A helical minibinder against a DUF4468 domain-containing protein

The starting design is a 65-residue helical minibinder, and its target is a DUF4468 domain-containing protein, possibly a single domain of it.

Target sequence: MKKIFVLLLFTLNYSYSQIDSISSIYPNIDSKIVKLDSISDEVIYNKIKSWIQTYYKNPNIVLKGDIKNEMVRIEGVSYFIYNWMGKQTAPMYYTLEVNIKDNKYKFDYLSVRLFDDKKQISYLYDNKGHLKKQRYIKDMYESILNNLNELHFGIYKYITNNNKNDW

Starting binder sequence: MTEEEKEIKELFKEVFAERGETFDEDDFFIHLRNLKQLLKRMSPESILSADLPPKVKEYLKKELS

The binder's first helix lays Phe12, Val15, Phe16 and Arg19 against a target loop bearing Trp84 and Met85. From the following binder loop, Asp27 hydrogen-bonds to target Tyr123 and Tyr136. The second helix brings Ile30 and His31 to target Phe115, while Asn34 hydrogen-bonds to target Tyr82, Gln88 and the Thr89 backbone. Below, residues numbered above 65 always belong to the target, and the rest to the binder. All structures and binding outcomes here are predictions, with no measured affinities to support them.

1. D24K reverses the charge of a binder loop residue that grazes target Gln134 and Tyr136. The result is a large predicted loss, and the variant cannot be placed reliably on the target. Target Lys132 and Lys133 lie nearby, so repulsion between positive charges is a likely cause.

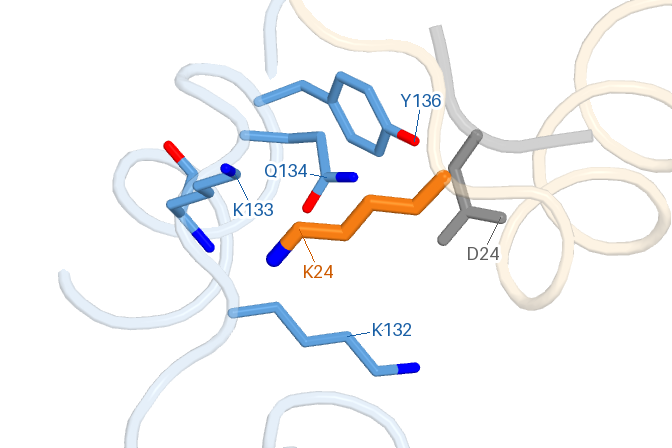
D24K laid onto the earlier pose near Lys132, Gln134 and Tyr136, with the old side chain gray, the new one orange and target residues blue. Only one of the repeated predictions is pictured each time, with dashes for its possible hydrogen bonds; the text counts only contacts that most of the models share.

2. D27V+N34S+L52M alters Asp27, which bonds to target Tyr123 and Tyr136; Asn34, which bonds to Tyr82, Gln88 and Thr89; and Leu52, a loop residue resting on Met85. The combination is predicted to be severely damaging. No dependable binding mode emerges. Lost hydrogen bonding could explain this, but the replacements cannot be judged separately.

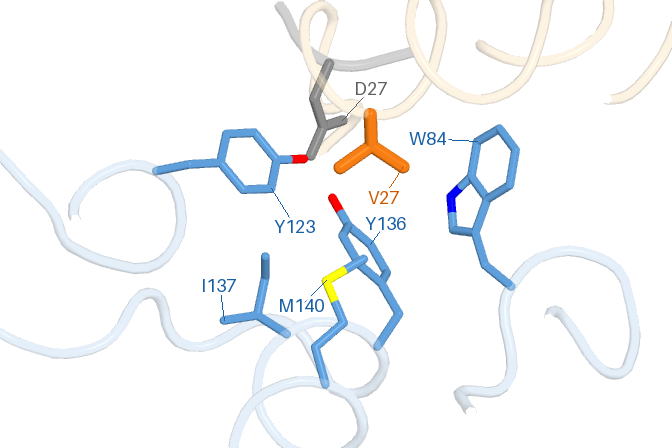
D27V with target Trp84, Tyr123, Tyr136 and Met140.

3. R33Y replaces a second-helix arginine that forms a salt bridge with target Asp117. It brings a large predicted gain and becomes the best design so far. Tyr33 lies against Ala90, Phe115 and Asp116, and the binder shifts. Phe16 moves from Trp84 to Tyr136, while Asp27 trades its hydrogen bond with Tyr123 for a salt bridge with Lys132. Covering a partly nonpolar patch with a ring, together with this reseating, apparently outweighs the lost ion pair.

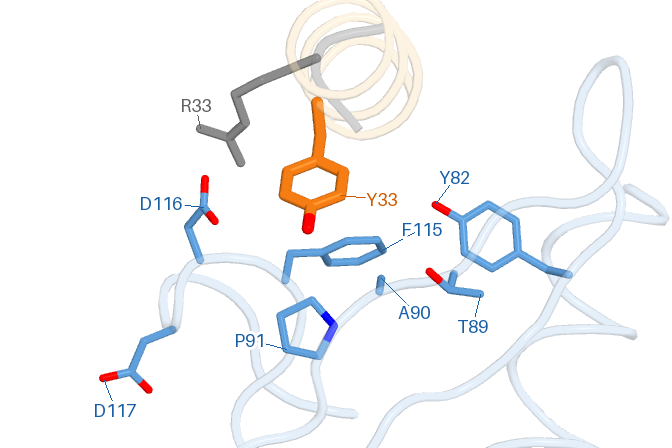
R33Y with target Ala90, Phe115, Asp116 and Asp117.

4. F29M changes a ring near the start of the second helix that sits against target Phe115, Lys119 and Tyr123. This is predicted to be highly damaging, leaving the binder's placement uncertain. Methionine is also hydrophobic, but its flexible chain may suit this surface less well than a rigid group.

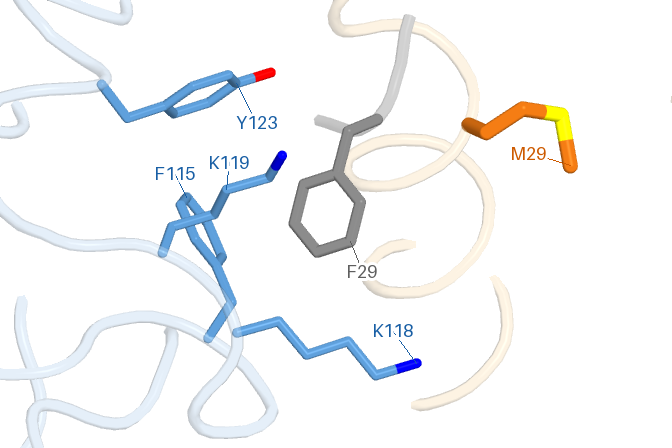
F29M laid onto the earlier pose beside target Phe115, Lys119 and Tyr123.

5. N34D puts an acid in place of the amide that now hydrogen-bonds to target Tyr82 and touches Trp84. A large predicted loss follows. Asp34 keeps the Tyr82 bond and contacts Gln88 instead of Trp84. Since the shape hardly changes, the likely cost is that of burying a charge without a positive partner.

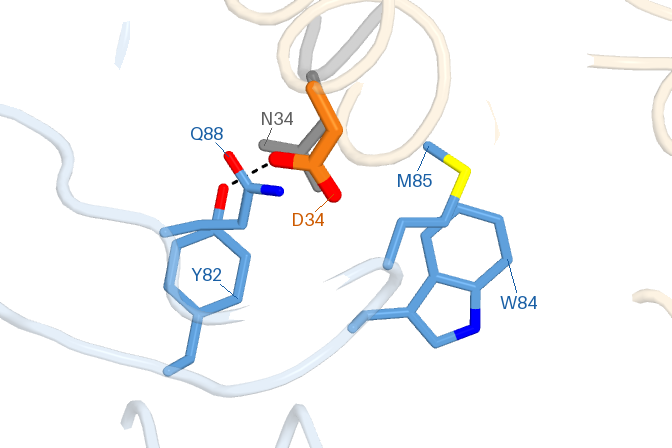
N34D with target Tyr82, Trp84 and Gln88.

6. D27N neutralizes the binder aspartate that pairs with target Lys132 and hydrogen-bonds to Tyr136. The variant is predicted to be very damaging and has no trustworthy docked position. Asparagine can still hydrogen-bond but cannot make the salt bridge, which suggests that the charge matters.

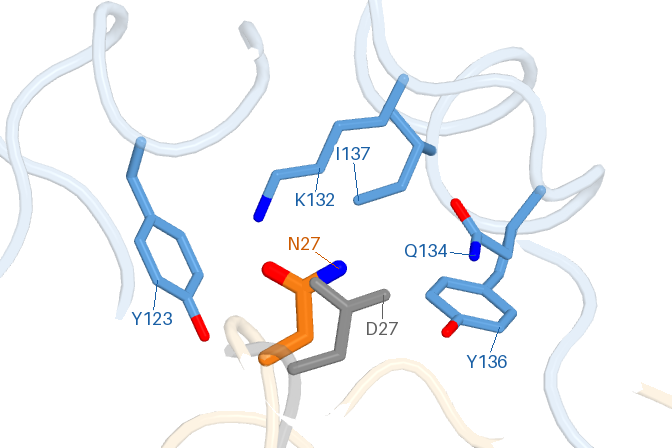
D27N laid onto the earlier pose near target Lys132 and Tyr136.

7. F29R offers a positive side chain where the binder's ring meets target Phe115, Lys119 and Tyr123. The predicted loss is large, and the complex becomes uncertain. Arginine is long and flexible, like methionine, and may also be repelled by target Lys118 and Lys119.

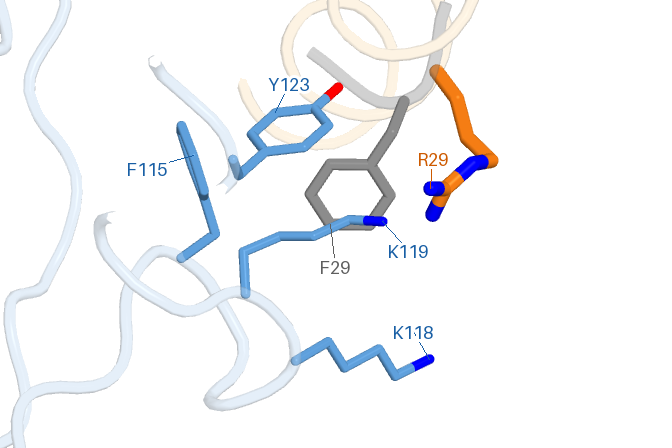
F29R laid onto the earlier pose beside target Phe115, Lys118, Lys119 and Tyr123.

8. I8G+H31V+N34H changes Ile8, a first-helix residue away from the interface; His31, which bonds to target Trp84 and touches Tyr136; and Asn34, which meets Tyr82 and Trp84. Together they are predicted to be strongly damaging. Val31 touches only Trp84, without the hydrogen bond, and His34 keeps the Tyr82 bond but leans toward Gln88. Asp27 also loses its salt bridge. Glycine may weaken the helix too, so the cause could be shared.

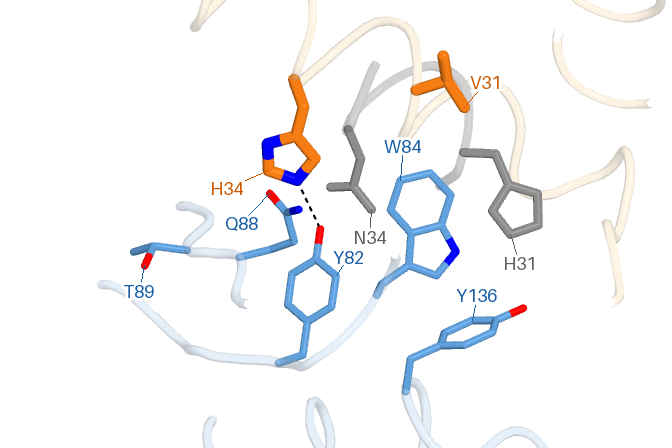
N34H and H31V with target Tyr82, Trp84, Gln88 and Tyr136.

9. T22E+F29Y+V56L involves Thr22, a loop residue now free of the target; Phe29, against Phe115, Lys119 and Tyr123; and Val56, which brushes Met85 from the fourth helix. The set is predicted to be advantageous, and all three replacements carry forward. Tyr29 keeps only the Lys119 contact, Glu22 stays clear of the target, and Leu56 still just reaches Met85. These contacts do not explain the gain, and no single replacement can be credited.

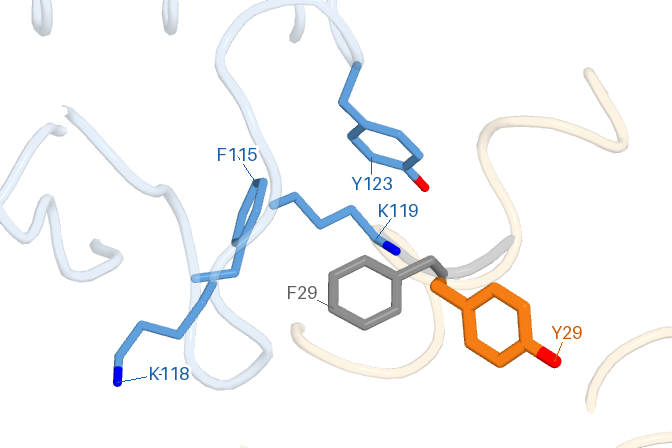
F29Y with target Phe115, Lys119 and Tyr123.

10. Y29P removes the binder ring that leans on target Lys119. It is predicted to be tolerated, with no real change, so Tyr29 stays. Pro29 only skims Lys119 and Tyr123, while Arg41 gains a hydrogen bond to the target's Lys87 backbone. An aromatic side chain thus appears dispensable here, perhaps because proline is also rigid and often fits a helix's first turn.

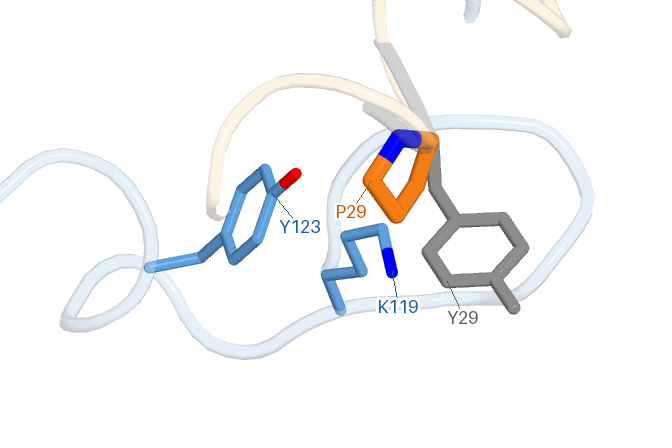
Y29P with target Lys119 and Tyr123.

11. D27G+H31K+Y33W changes Asp27, partner to target Lys132 and Tyr136; His31, bonded to Trp84; and Tyr33, which now bonds to the Thr89 backbone and covers Ala90, Pro91, Phe115 and Asp116. The outcome is a large predicted loss, with no credible docking. Losing the Asp27 charge might suffice, as D27N suggests, so lysine and tryptophan cannot be assessed individually.

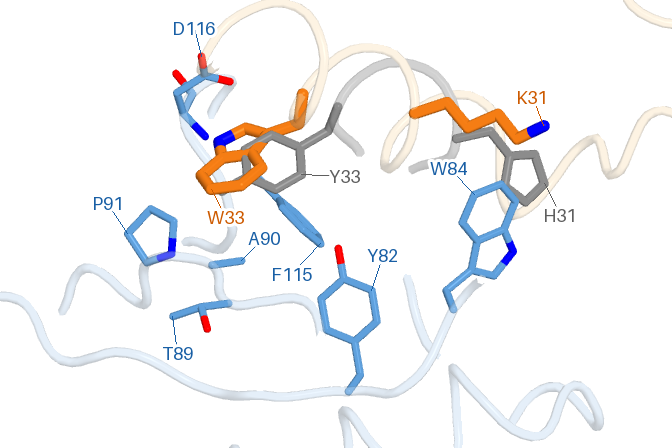
Y33W and H31K with target Trp84, Thr89, Pro91 and Phe115.

12. L32V shortens a second-helix residue that makes no lasting contact with the target. This gives a predicted gain, and the variant becomes the best design so far. Val32 does not reach the target either. Tyr29 gains contact with Tyr123, while Asp26 and Ile30 lose theirs. The effect is presumably indirect, perhaps through packing within the binder that adjusts how the helix sits.

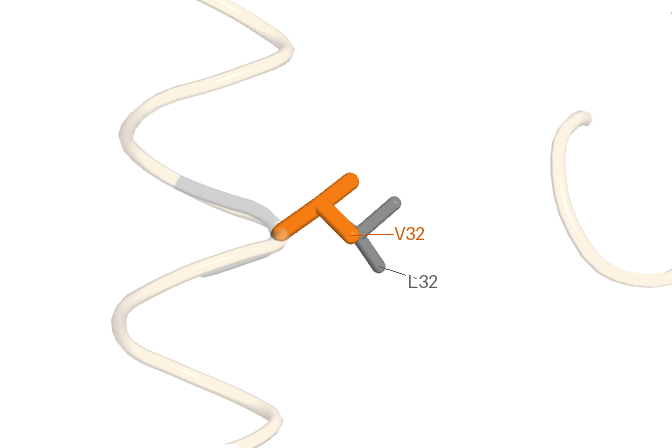
L32V, with no target residue close enough to be drawn.

13. L38F enlarges a second-helix residue that lightly touches target Trp84 and Gln88. It is predicted to be heavily damaging. Phe38 makes fuller contact with both, but Tyr33 comes off Pro91. The bulkier ring may wedge the helix out of position, so added contact need not mean a better fit.

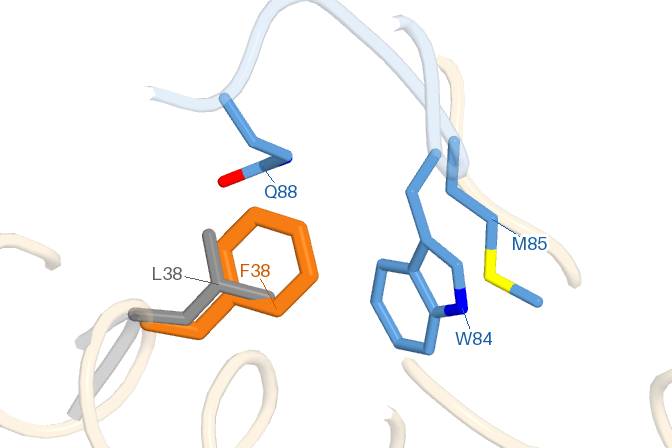
L38F with target Trp84, Met85 and Gln88.

14. F12M+L38F+E63K combines that enlargement beside target Trp84 and Gln88 with replacements at Phe12, which rests on Trp84, and Glu63, which is off the interface. The predicted loss is again large. Met12 still meets Trp84, and Phe38 also reaches Met85. Tyr33 leaves Pro91, Tyr29 leaves Tyr123, and a salt bridge that Asp24 had come to make with Lys132 breaks. L38F could account for a loss this size by itself.

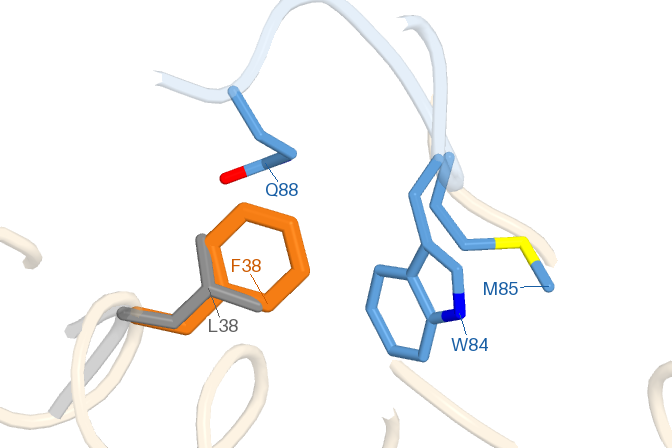
L38F in the combined variant, with target Trp84, Met85 and Gln88.

15. F12M alone exchanges the first-helix ring on target Trp84 for a flexible chain. It is predicted to be damaging, though less so than the combination. Met12 keeps the contact, but the Asp24–Lys132 and Tyr33–Pro91 interactions disappear. A broad ring probably braces the binder against tryptophan better than methionine can.

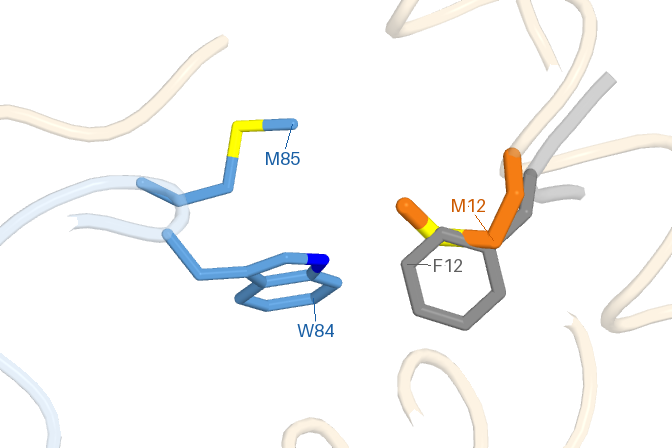
F12M with target Trp84 and Met85.

16. E63K alone reverses a charge in the binder's fourth helix, clear of the target. The replacement is predicted to be tolerated, with essentially no effect, and is not kept. Lys63 is equally uninvolved, so it probably contributed little to the combined variant's loss.

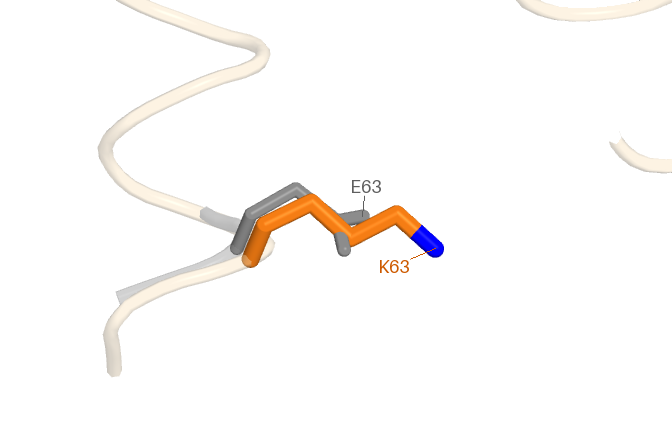
E63K, with no target residue near enough to show.

17. D27T substitutes a small hydroxyl side chain for the acid that engages target Lys132 and Tyr136. A large loss is predicted. Thr27 still hydrogen-bonds to Tyr136 and touches Lys132, but the salt bridge is gone. Together with D27N, this points to the negative charge as the important feature.

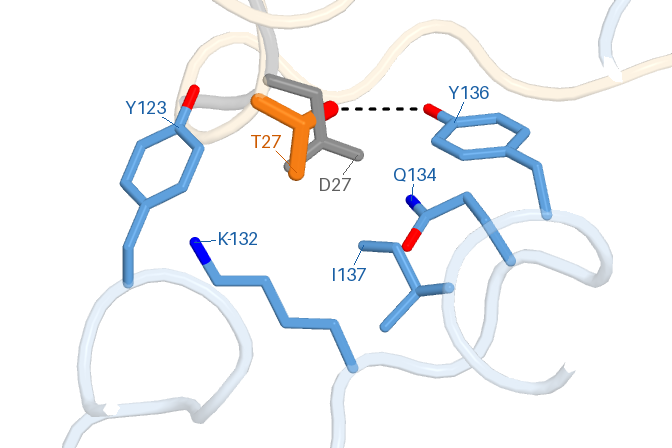
D27T with target Tyr123, Lys132 and Tyr136.

18. R19F replaces a first-helix arginine that lies along target Met85. This too is a large predicted loss. Phe19 keeps that contact and Glu21 gains a hydrogen bond to the target's Arg135 backbone, but Asp24 loses Lys132 and Tyr33 loses Pro91. The local contact does not explain the result, although the ring may disturb the adjoining binder loop.

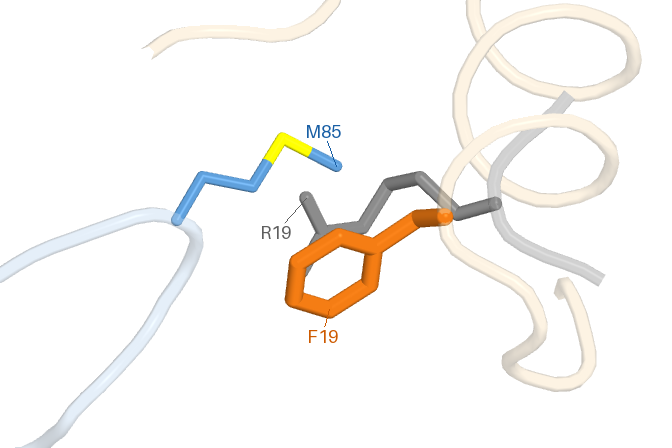
R19F with target Met85.

19. F12Y+I30Y+N34V alters Phe12, on target Trp84; Ile30, nestled among Phe115, Tyr136 and Met140; and Asn34, which bonds to Tyr82 and touches Trp84 and Gln88. The variant is predicted to be severely damaging and cannot be positioned with confidence. Tyr30 may crowd its site and Val34 cannot make the side-chain hydrogen bond, but none of these replacements is tested alone.

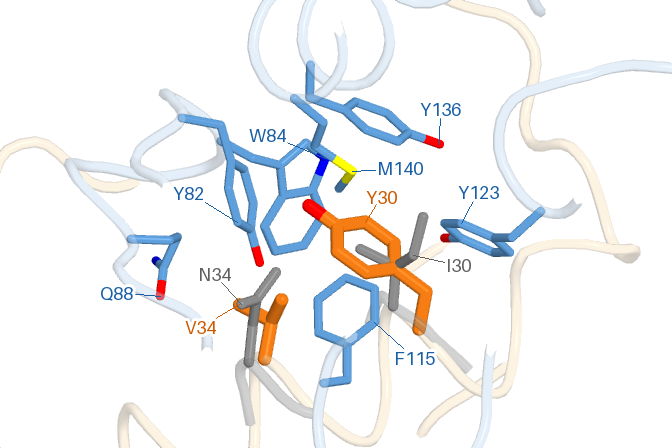
I30Y and N34V with target Tyr82, Trp84, Phe115, Tyr136 and Met140.

The best design overall is variant 12, carrying T22E+F29Y+L32V+R33Y+V56L. It shows a large predicted gain over the start, and its interface is modelled with confidence.

Final binder sequence: MTEEEKEIKELFKEVFAERGEEFDEDDFYIHVYNLKQLLKRMSPESILSADLPPKLKEYLKKELS

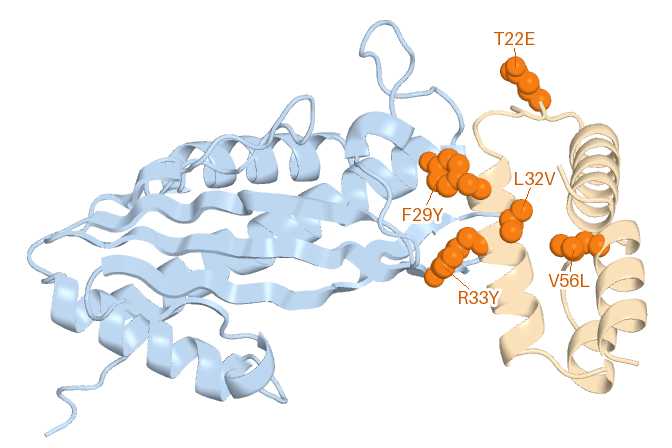
The final complex, with the target pale blue, the binder pale orange and side chains that differ from the start as orange spheres.

The predictions favor a binder that combines nonpolar contact with well-placed acids. Its first helix holds target Trp84, Met85 and Tyr136 through Phe12, Val15, Phe16 and Arg19, with phenylalanine preferred to methionine at 12 and arginine to phenylalanine at 19. The following loop should offer Asp24 and Asp27 to target Lys132, with hydrogen bonds to Gln134 and Tyr136.

On the second helix, the clearest gain comes from tyrosine at 33, covering target Ala90, Pro91 and Phe115 and bonding to the Thr89 backbone. Position 34 suits a neutral amide beside Tyr82. Ile30, against Phe115 and Met140, and His31, bonded to Trp84, are central contacts, though they are varied only in combinations. Position 29 accepts an aromatic ring or proline, and valine is preferred to leucine at 32, away from the target.

The predictions disfavor a positive charge at 24, a neutral residue at 27, long flexible chains at 29, an acid at 34 and a bulky ring at 38.